Q: What is the target?

A: It is eL14, a protein of the large ribosomal subunit in Archaea.

Q: Here is the target sequence: MVKVIDVGRVVVKVLGREAGRKAVVVDIVDENYVVITGPKSLSGVRRRRVNINHIEPTDKKIEIKKGASDEEVLKALEAAGLVEYMKERVKPKLFEITPADVK

And here is the starting design, a 78-residue minibinder: QEEERRRFLRFLRRFIRFLRRFLRRRREPGRLYRYRVPIGSRTAIVNAFTSEDGKQFYVDMNLDNGEREEEILDADEQ

Computed backbone of the complex, before any changes:
């Protein structure tokens, strides 16, 4: 099984007041939790542990080491041309699907 | 039970085909979709993100029992 959420992955928060804000995965705590950072200066997301079910991976990934500091993450984002990307909020569009909708 | 798991996997495959079609019709780069999907007595929350080039969908399915499945779907695959 290929893990999509790994160190360096850009993710989007899907729940709460910060829903739609982007962050970078900097550490994998276990199969349920990861550490992310916006860093705060870019997306407003503080460095914190989050439930993996509360984030959605994007197609963007940067090269950083496990446990990279917010400054190191910022520099890597700058090198990848993703600074403005991190500032853009992506509000989730919500749908409800019934089993009858799936054929 | 193993039979219940097999029925779930068959439903999951049908749902993934449906989701691919649904996302292709709406293919909006960088867009995040979140679905609430009832499956028998359980509920799955599915998140889908369309890649910036529109060629891939990053999908995860989270059941209310804590199970999680992740996939990257090719948007142009039939």
């Amino acid at each position: 099984m290929v893990k999509v959420i790994d160190v360096g992955r850009v993710v989007v928060k899907v729940l709460g007041r910060e829903a739609g804000r982007k962050a970078v995965v900097v550490d994998i705590v276990d199969e349920n939790y990861v550490v992310i950072t916006g860093p705060k200066s870019l997306s407003g997301v503080r460095r914190r542990r989050v439930n993996i079910n509360h984030i959605e991976p994007t197609d963007k990934k940067i090269e950083i080491k496990k446990g990279a500091s917010d400054e190191e993450v910022l520099k890597a984002l700058e090198a990848a041309g993703l600074v403005e990307y991190m500032k853009e909020r992506v509000k989730p569009k919500l749908f409800e699907i019934t089993p009858a909708d799936v054929k | 039970q193993e039979e219940e798991r097999r029925r779930f996997l068959r439903f999951l495959r049908r749902f993934i085909r449906f989701l691919r079609r649904f996302l292709r019709r709406r293919r909006e780069p960088g867009r995040l979709y979140r679905y609430r999907v009832p499956i028998g007595s359980r509920t799955a929350i599915v998140n889908a993100f369309t890649s910036e080039d529109g060629k891939q969908f990053y999908v995860d399915m989270n059941l209310d029992n804590g199970e999680r499945e992740e996939e990257i779907l090719d948007a142009d695959e039939q």

Which part of the target does it cover?

A: The site includes the target strand from K93 to I97 and the stretch after it, with P99 and V102. It also takes in target residues I52 to K60, among them the acidic E56 and D59, and the hydrophobic V4, V12 and L15. The binder meets these with four strands and a helix. Every structure here, and every gain, loss or tie, is computed rather than measured.

Q: Take the best design so far as the parent at each step. Is the interaction with the target likely to be reinforced by Y35F?

A: No, likely undermined. Y35, on the binder's first strand, lies against target F95 and I97. Phenylalanine keeps the ring, yet the variant cannot be placed reliably on the target. That suggests the hydroxyl matters, though the contacts do not show why.

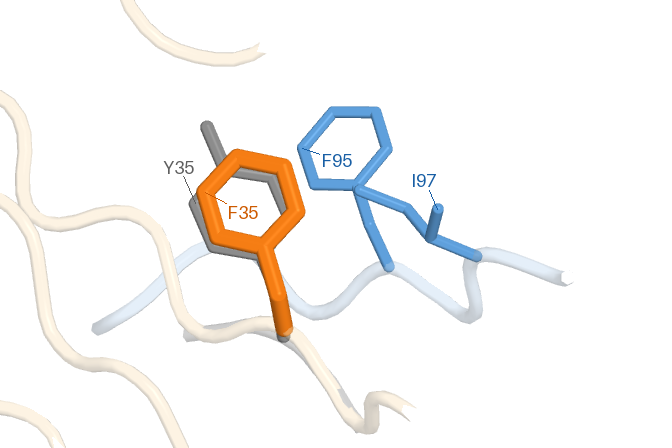
Y35F is overlaid on the parent's pose near target F95 and I97, with the old side chain gray, the new one orange and target residues blue. Each close-up shows one of several predicted models, with close polar atoms joined by dashes; the text counts only contacts that most of the models share.

Q: Predict the consequence of Y33R for target engagement.

A: Probably much weaker engagement. Y33, on the same binder strand, rests against target K93 and F95, and with arginine the docking becomes uncertain. Trading an aromatic face for a positive charge beside a lysine plausibly costs packing and adds repulsion.

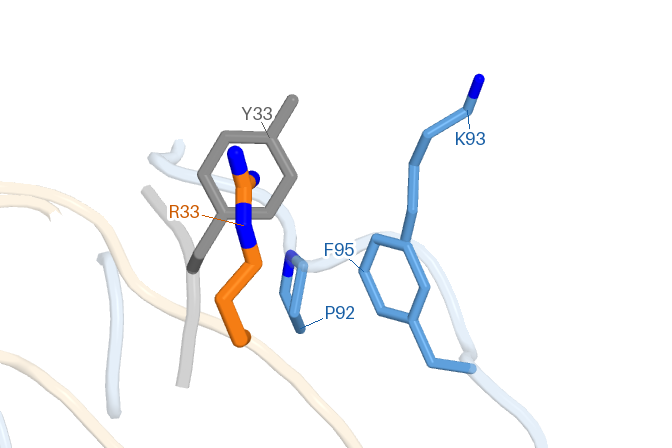
Y33R is shown with target P92, K93 and F95.

Q: In what direction, if any, would R36D+F49N move binding?

A: Sharply downward, by prediction. Binder R36 pairs its backbone with target F95 and I97 and touches E96, while binder F49, on the second strand, covers target E56 and T58. No dependable complex emerges for the variant. Aspartate may repel target E96 and asparagine may cover too little, but the two effects cannot be separated.

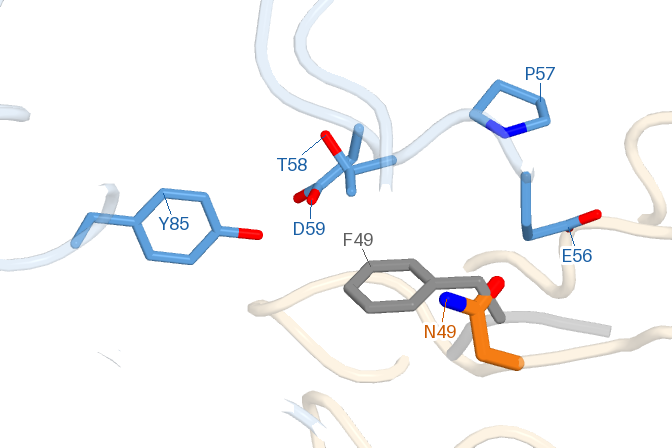
F49N is overlaid on the parent's pose beside target E56, T58 and D59.

Q: Does E70L strengthen how the binder holds onto the target?

A: No, predicted binding gets far weaker. E70, on the binder's fourth strand, hydrogen-bonds to the backbone of target V4. Leucine's side chain cannot do that, which may be why the variant finds no clear placement.

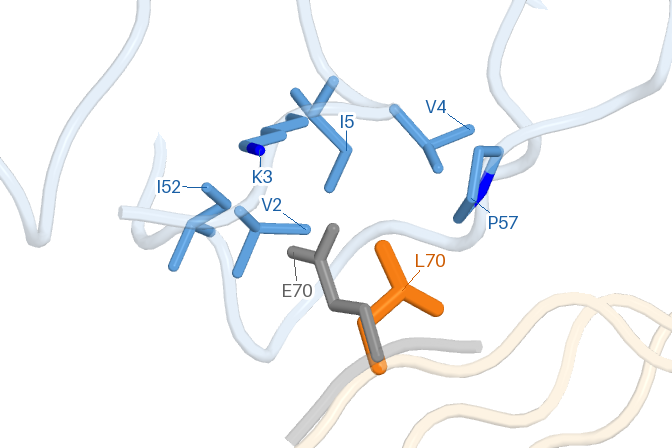
E70L appears with target K3, V4 and I5.

Q: Is S51N likely to reinforce the interaction?

A: No, it likely undermines it badly. S51 sits in a binder loop against target D59, and asparagine leaves the binding mode unresolved. Both residues are polar, so the loop may simply need the smaller one.

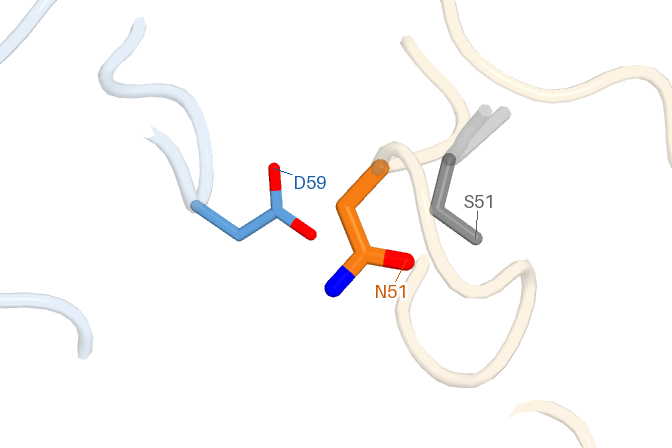
S51N is drawn next to target D59.

Q: What consequence would you predict for R68L?

A: Probably far weaker engagement. From the binder's fourth strand, R68 lies along target I52 and hydrogen-bonds to its backbone and to target N53. Leucine is shorter and has no side-chain donors, a likely reason that no trustworthy arrangement results.

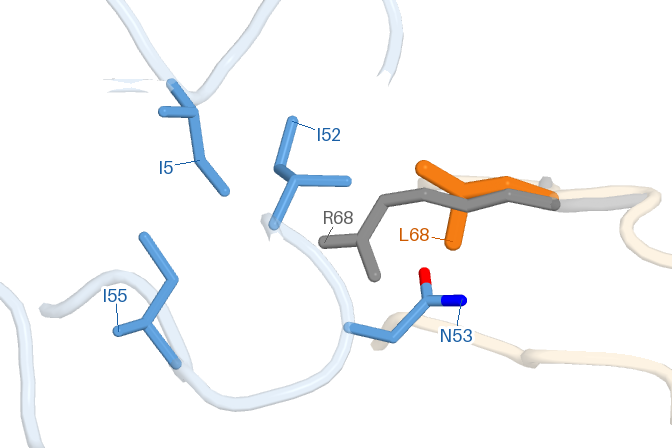
R68L is superimposed on the parent's pose near target I52 and N53.

Q: Which way, if any, would D60T move binding?

A: Steeply upward, in the prediction. D60, on the binder's third strand, holds a negative charge close to target E56. Threonine instead hydrogen-bonds to that glutamate and touches target P57, while binder R34 gains contact with target V14. Turning a repulsion into a hydrogen bond probably explains the gain, and threonine also suits strands. This variant replaces the starting design as the parent.

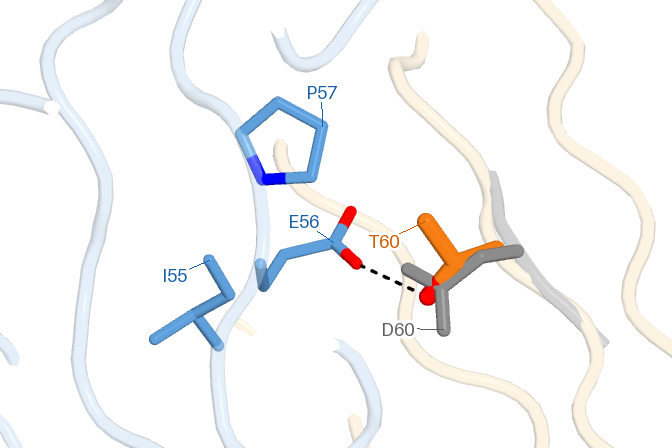
D60T is shown with target I55, E56 and P57.

Q: Does I39Q strengthen the binder's hold?

A: No, modelled binding gets much weaker. I39, on the binder's first strand, has no steady target contact in the parent, yet glutamine leaves the complex poorly defined. The contacts do not explain this; isoleucine might support the binder's own fold.

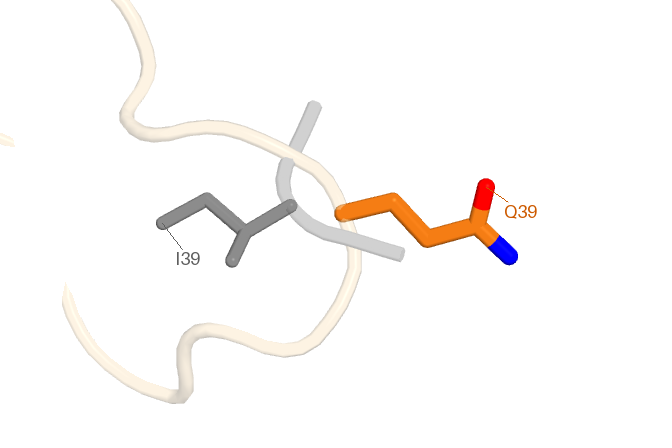
I39Q is overlaid on the parent's pose, with no target residue near enough to draw.

Q: Is the interaction likely to be reinforced by E52S?

A: No, likely left about as is. Binder loop residue E52 makes a backbone hydrogen bond to target D59 and touches target K60, but brings two negative charges together. Serine keeps that bond, adds another to the same aspartate and loses the lysine contact. Binder R36 also gains a salt bridge with target E96. Gains and losses may offset each other, and the parent keeps E52.

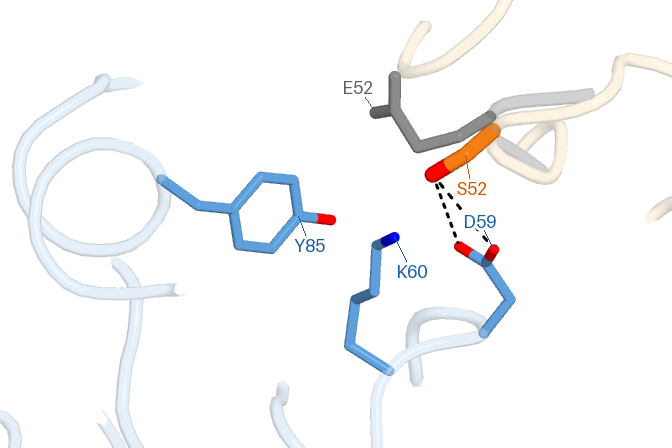
E52S appears beside target D59, K60 and Y85.

Q: Predict the consequence of F18W for engagement.

A: Probably stronger engagement. F18, on the binder's helix, meets target I97 and V102. Tryptophan retains both contacts and adds a hydrogen bond to the backbone of target D101. Its larger ring, with an NH donor, seems to suit a greasy patch edged by exposed backbone. F18W joins D60T in the parent.

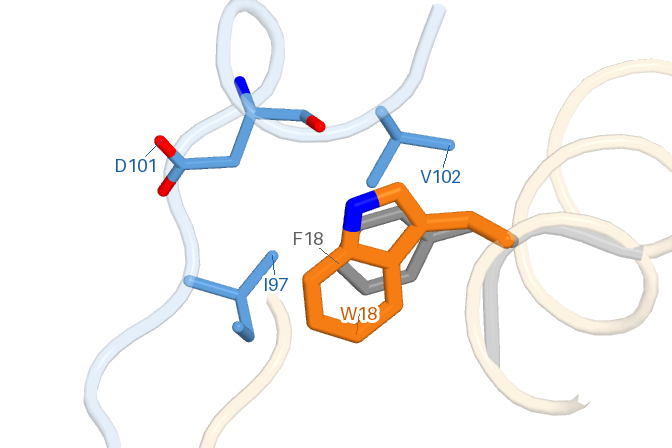
F18W is drawn with target I97, D101 and V102.

Q: In what direction, if any, would R31I move binding?

A: Downward, as computed. R31, on the binder's first strand, sits near the like-charged target K93. Isoleucine removes the repulsion and leans on that lysine. However, binder L32 shifts from target V12 to V14, and binder P38 picks up target P99. A less favorable seating of the strand may outweigh the charge relief.

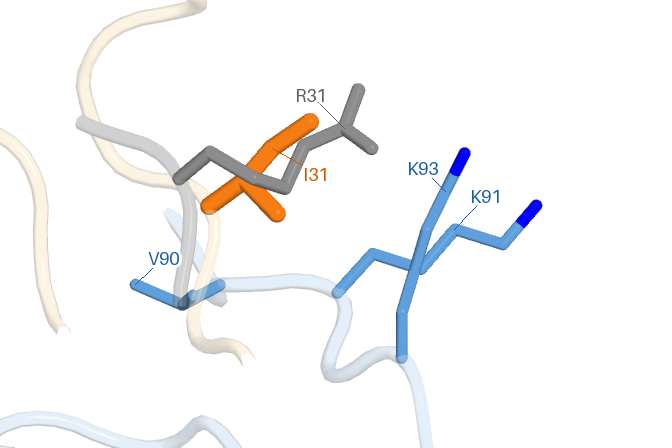
R31I is shown near target V90, K91 and K93.

Q: Does S51N strengthen the hold of the current parent?

A: No, binding is expected to get far weaker. Serine's contact with target D59 again gives way to an uncertain complex. Improvements elsewhere apparently do not make this loop tolerate asparagine.

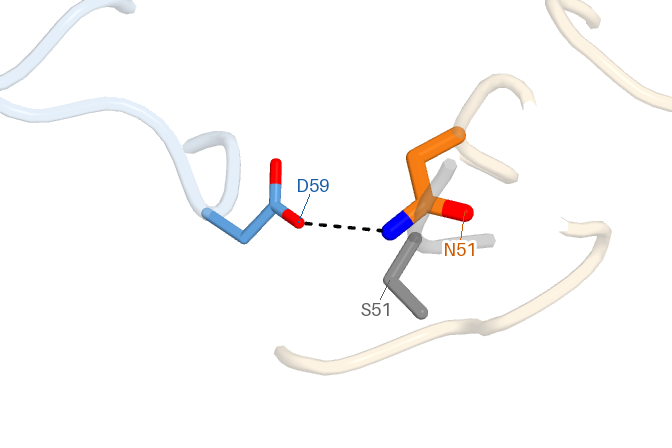
S51N appears alongside target D59.

Q: Is W18F+P38R likely to reinforce the interaction?

A: No, it is likely undermined. Phenylalanine at binder position 18 still touches target I97 and V102 but cannot hydrogen-bond to D101. On the binder's first strand, P38 rests on target I97, whereas arginine only grazes target I97 and P99. Binder F11 also loses target V102. Undoing F18W could account for the drop, so this step says little about P38R alone.

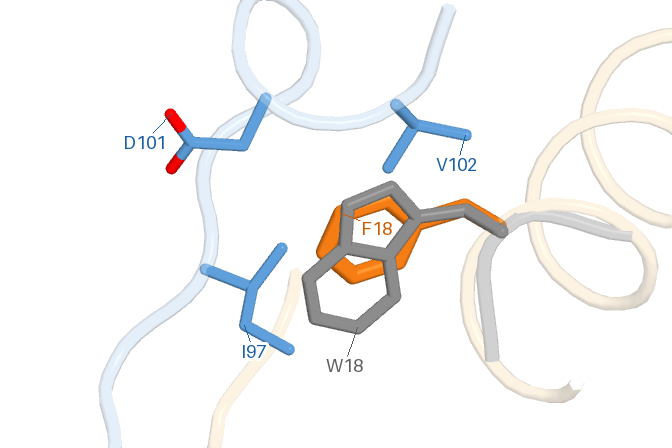
W18F is shown with target I97, D101 and V102.

Q: What do you predict for engagement with N62T?

A: Probably weaker engagement. N62, on the binder's third strand, touches target N53, and threonine adds a hydrogen bond there. The binder's helix gains contacts with target D101 and K103, but binder F15, R34 and R36 lose their packing against target I97, V14 and E96, respectively. The new bond seems to come at the price of a poorer fit elsewhere.

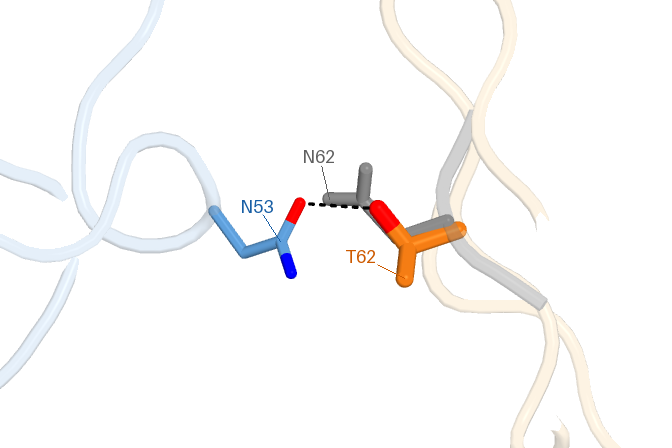
N62T is drawn beside target N53.

Q: Which way, if any, would R14L move binding?

A: In neither direction; predicted binding stays roughly put. At this position on the binder's helix, arginine and leucine alike only brush target V102, so there is probably little to gain or lose. The swap is not kept.

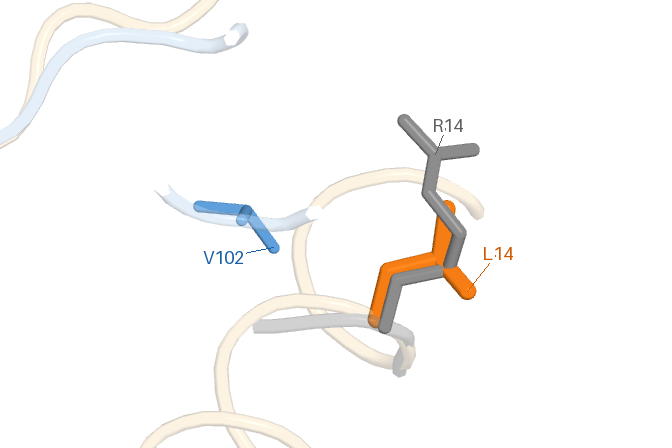
R14L appears near target V102.

Q: Does R34F+A48K strengthen the binder's hold?

A: No, computed binding gets much weaker. Binder R34 pairs its backbone with target K93 and F95 and stretches across target V14, L15 and L94. Binder A48, on the second strand, hardly reaches target E56. The variant has no convincing placement. A rigid ring may fit poorly, or lysine may crowd alanine's space, but neither swap is isolated.

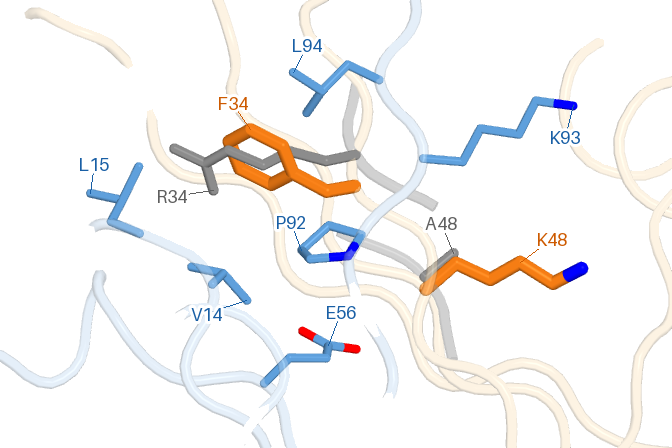
R34F+A48K is overlaid on the parent's pose near target V14, L15, E56 and L94.

Q: Is the interaction likely to be reinforced by R34W?

A: No, likely undermined severely. Tryptophan preserves the backbone pairing and the contact with target L94, but loses target V14 and L15. Binder L32 also lets go of target V12, and binder D53 comes close to the like-charged target D59. Arginine's long, flexible chain apparently follows this hydrophobic surface better than a bulky ring does.

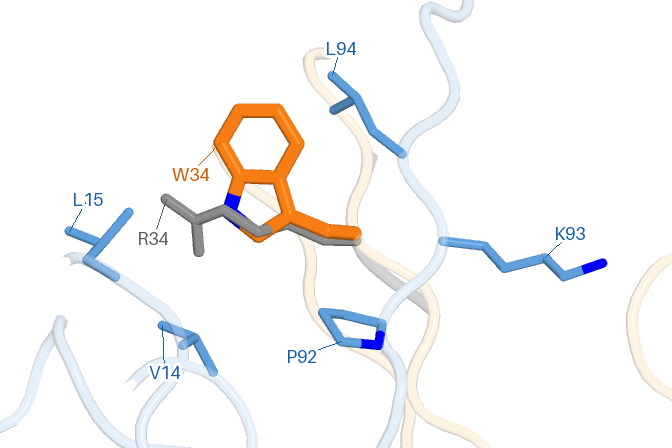
R34W is shown with target V14, L15 and L94.

Q: Predict the consequence of R31S+P38R for engagement.

A: Probably stronger engagement. Serine removes the positive charge beside target K93 and only skims target V90, while binder E28 forms a salt bridge with that lysine. Where proline merely touched target I97, binder R38 makes a backbone hydrogen bond to it and a salt bridge with target E96. Binder I39 gains target P99, although binder F15 loses target V102 and binder W18 loses its hydrogen bond.

Unlike proline, arginine has a backbone NH, which may help extend the strand pairing. Still, it made no such bond in W18F+P38R, so the credit belongs to the pair. Both swaps are carried forward.

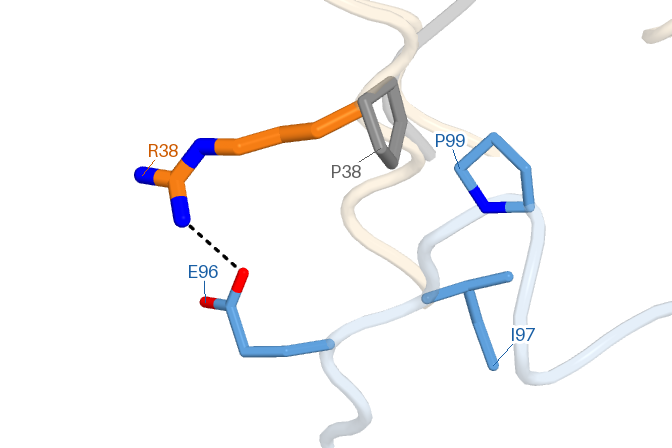
P38R is drawn with target E96, I97 and P99.

Q: In what direction, if any, would A48I+F49Q move binding?

A: Far downward, by prediction. In the parent, A48 scarcely meets target E56, while F49 lies over target E56 and T58. The variant cannot be docked with any certainty. Both steps that replace binder F49 fare badly, hinting that its ring matters, but each includes another swap.

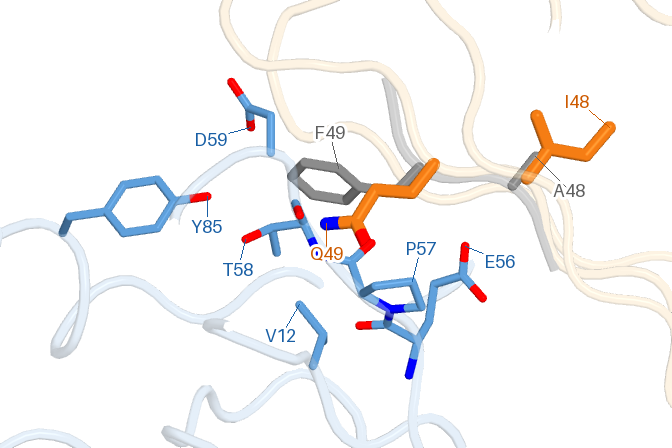
A48I+F49Q is superimposed on the parent's pose near target V12, E56 and T58.

Q: Which design comes out best overall?

A: The one carrying F18W+R31S+P38R+D60T, which is predicted to bind far better than the start, with a confidently modelled interface. Its sequence is: QEEERRRFLRFLRRFIRWLRRFLRRRREPGSLYRYRVRIGSRTAIVNAFTSEDGKQFYVTMNLDNGEREEEILDADEQ

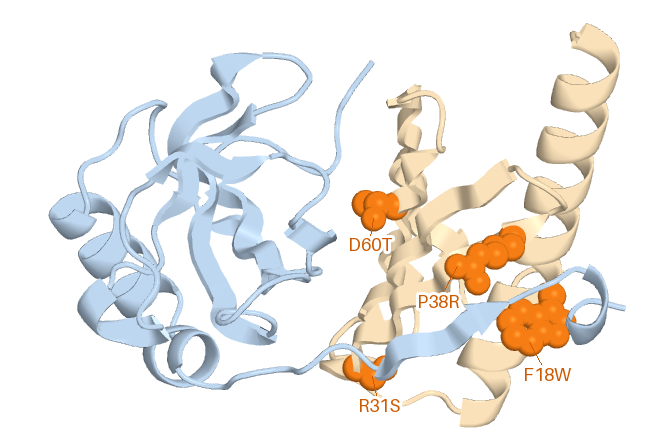
The whole final complex shows the target in pale blue and the binder in pale orange, with side chains that differ from the start as orange spheres.

Q: So what does this target want from a binder?

A: The predictions favor a binder strand paired with the target's backbone from K93 to I97, carrying tyrosines at 33 and 35, a long, flexible arginine at 34, and arginines at 36 and 38 near target E96. Binder R38 is favored in combination with a small serine at 31. On the binder's helix, tryptophan at 18 suits the patch around target V102.

Opposite target E56, they favor a neutral hydrogen-bonding threonine at binder position 60, the clearest single gain. They also favor keeping the binder's small S51, its hydrogen-bonding R68 and E70, its N62 and I39, and probably its aromatic F49. Binder positions 14 and 52 tolerate the swaps tried.

They disfavor an acid facing target E56 and, on the binder, a positive charge at 33, bulky rings at 34, isoleucine at 31, and leucine in place of the polar side chains that reach the target's backbone from 68 and 70.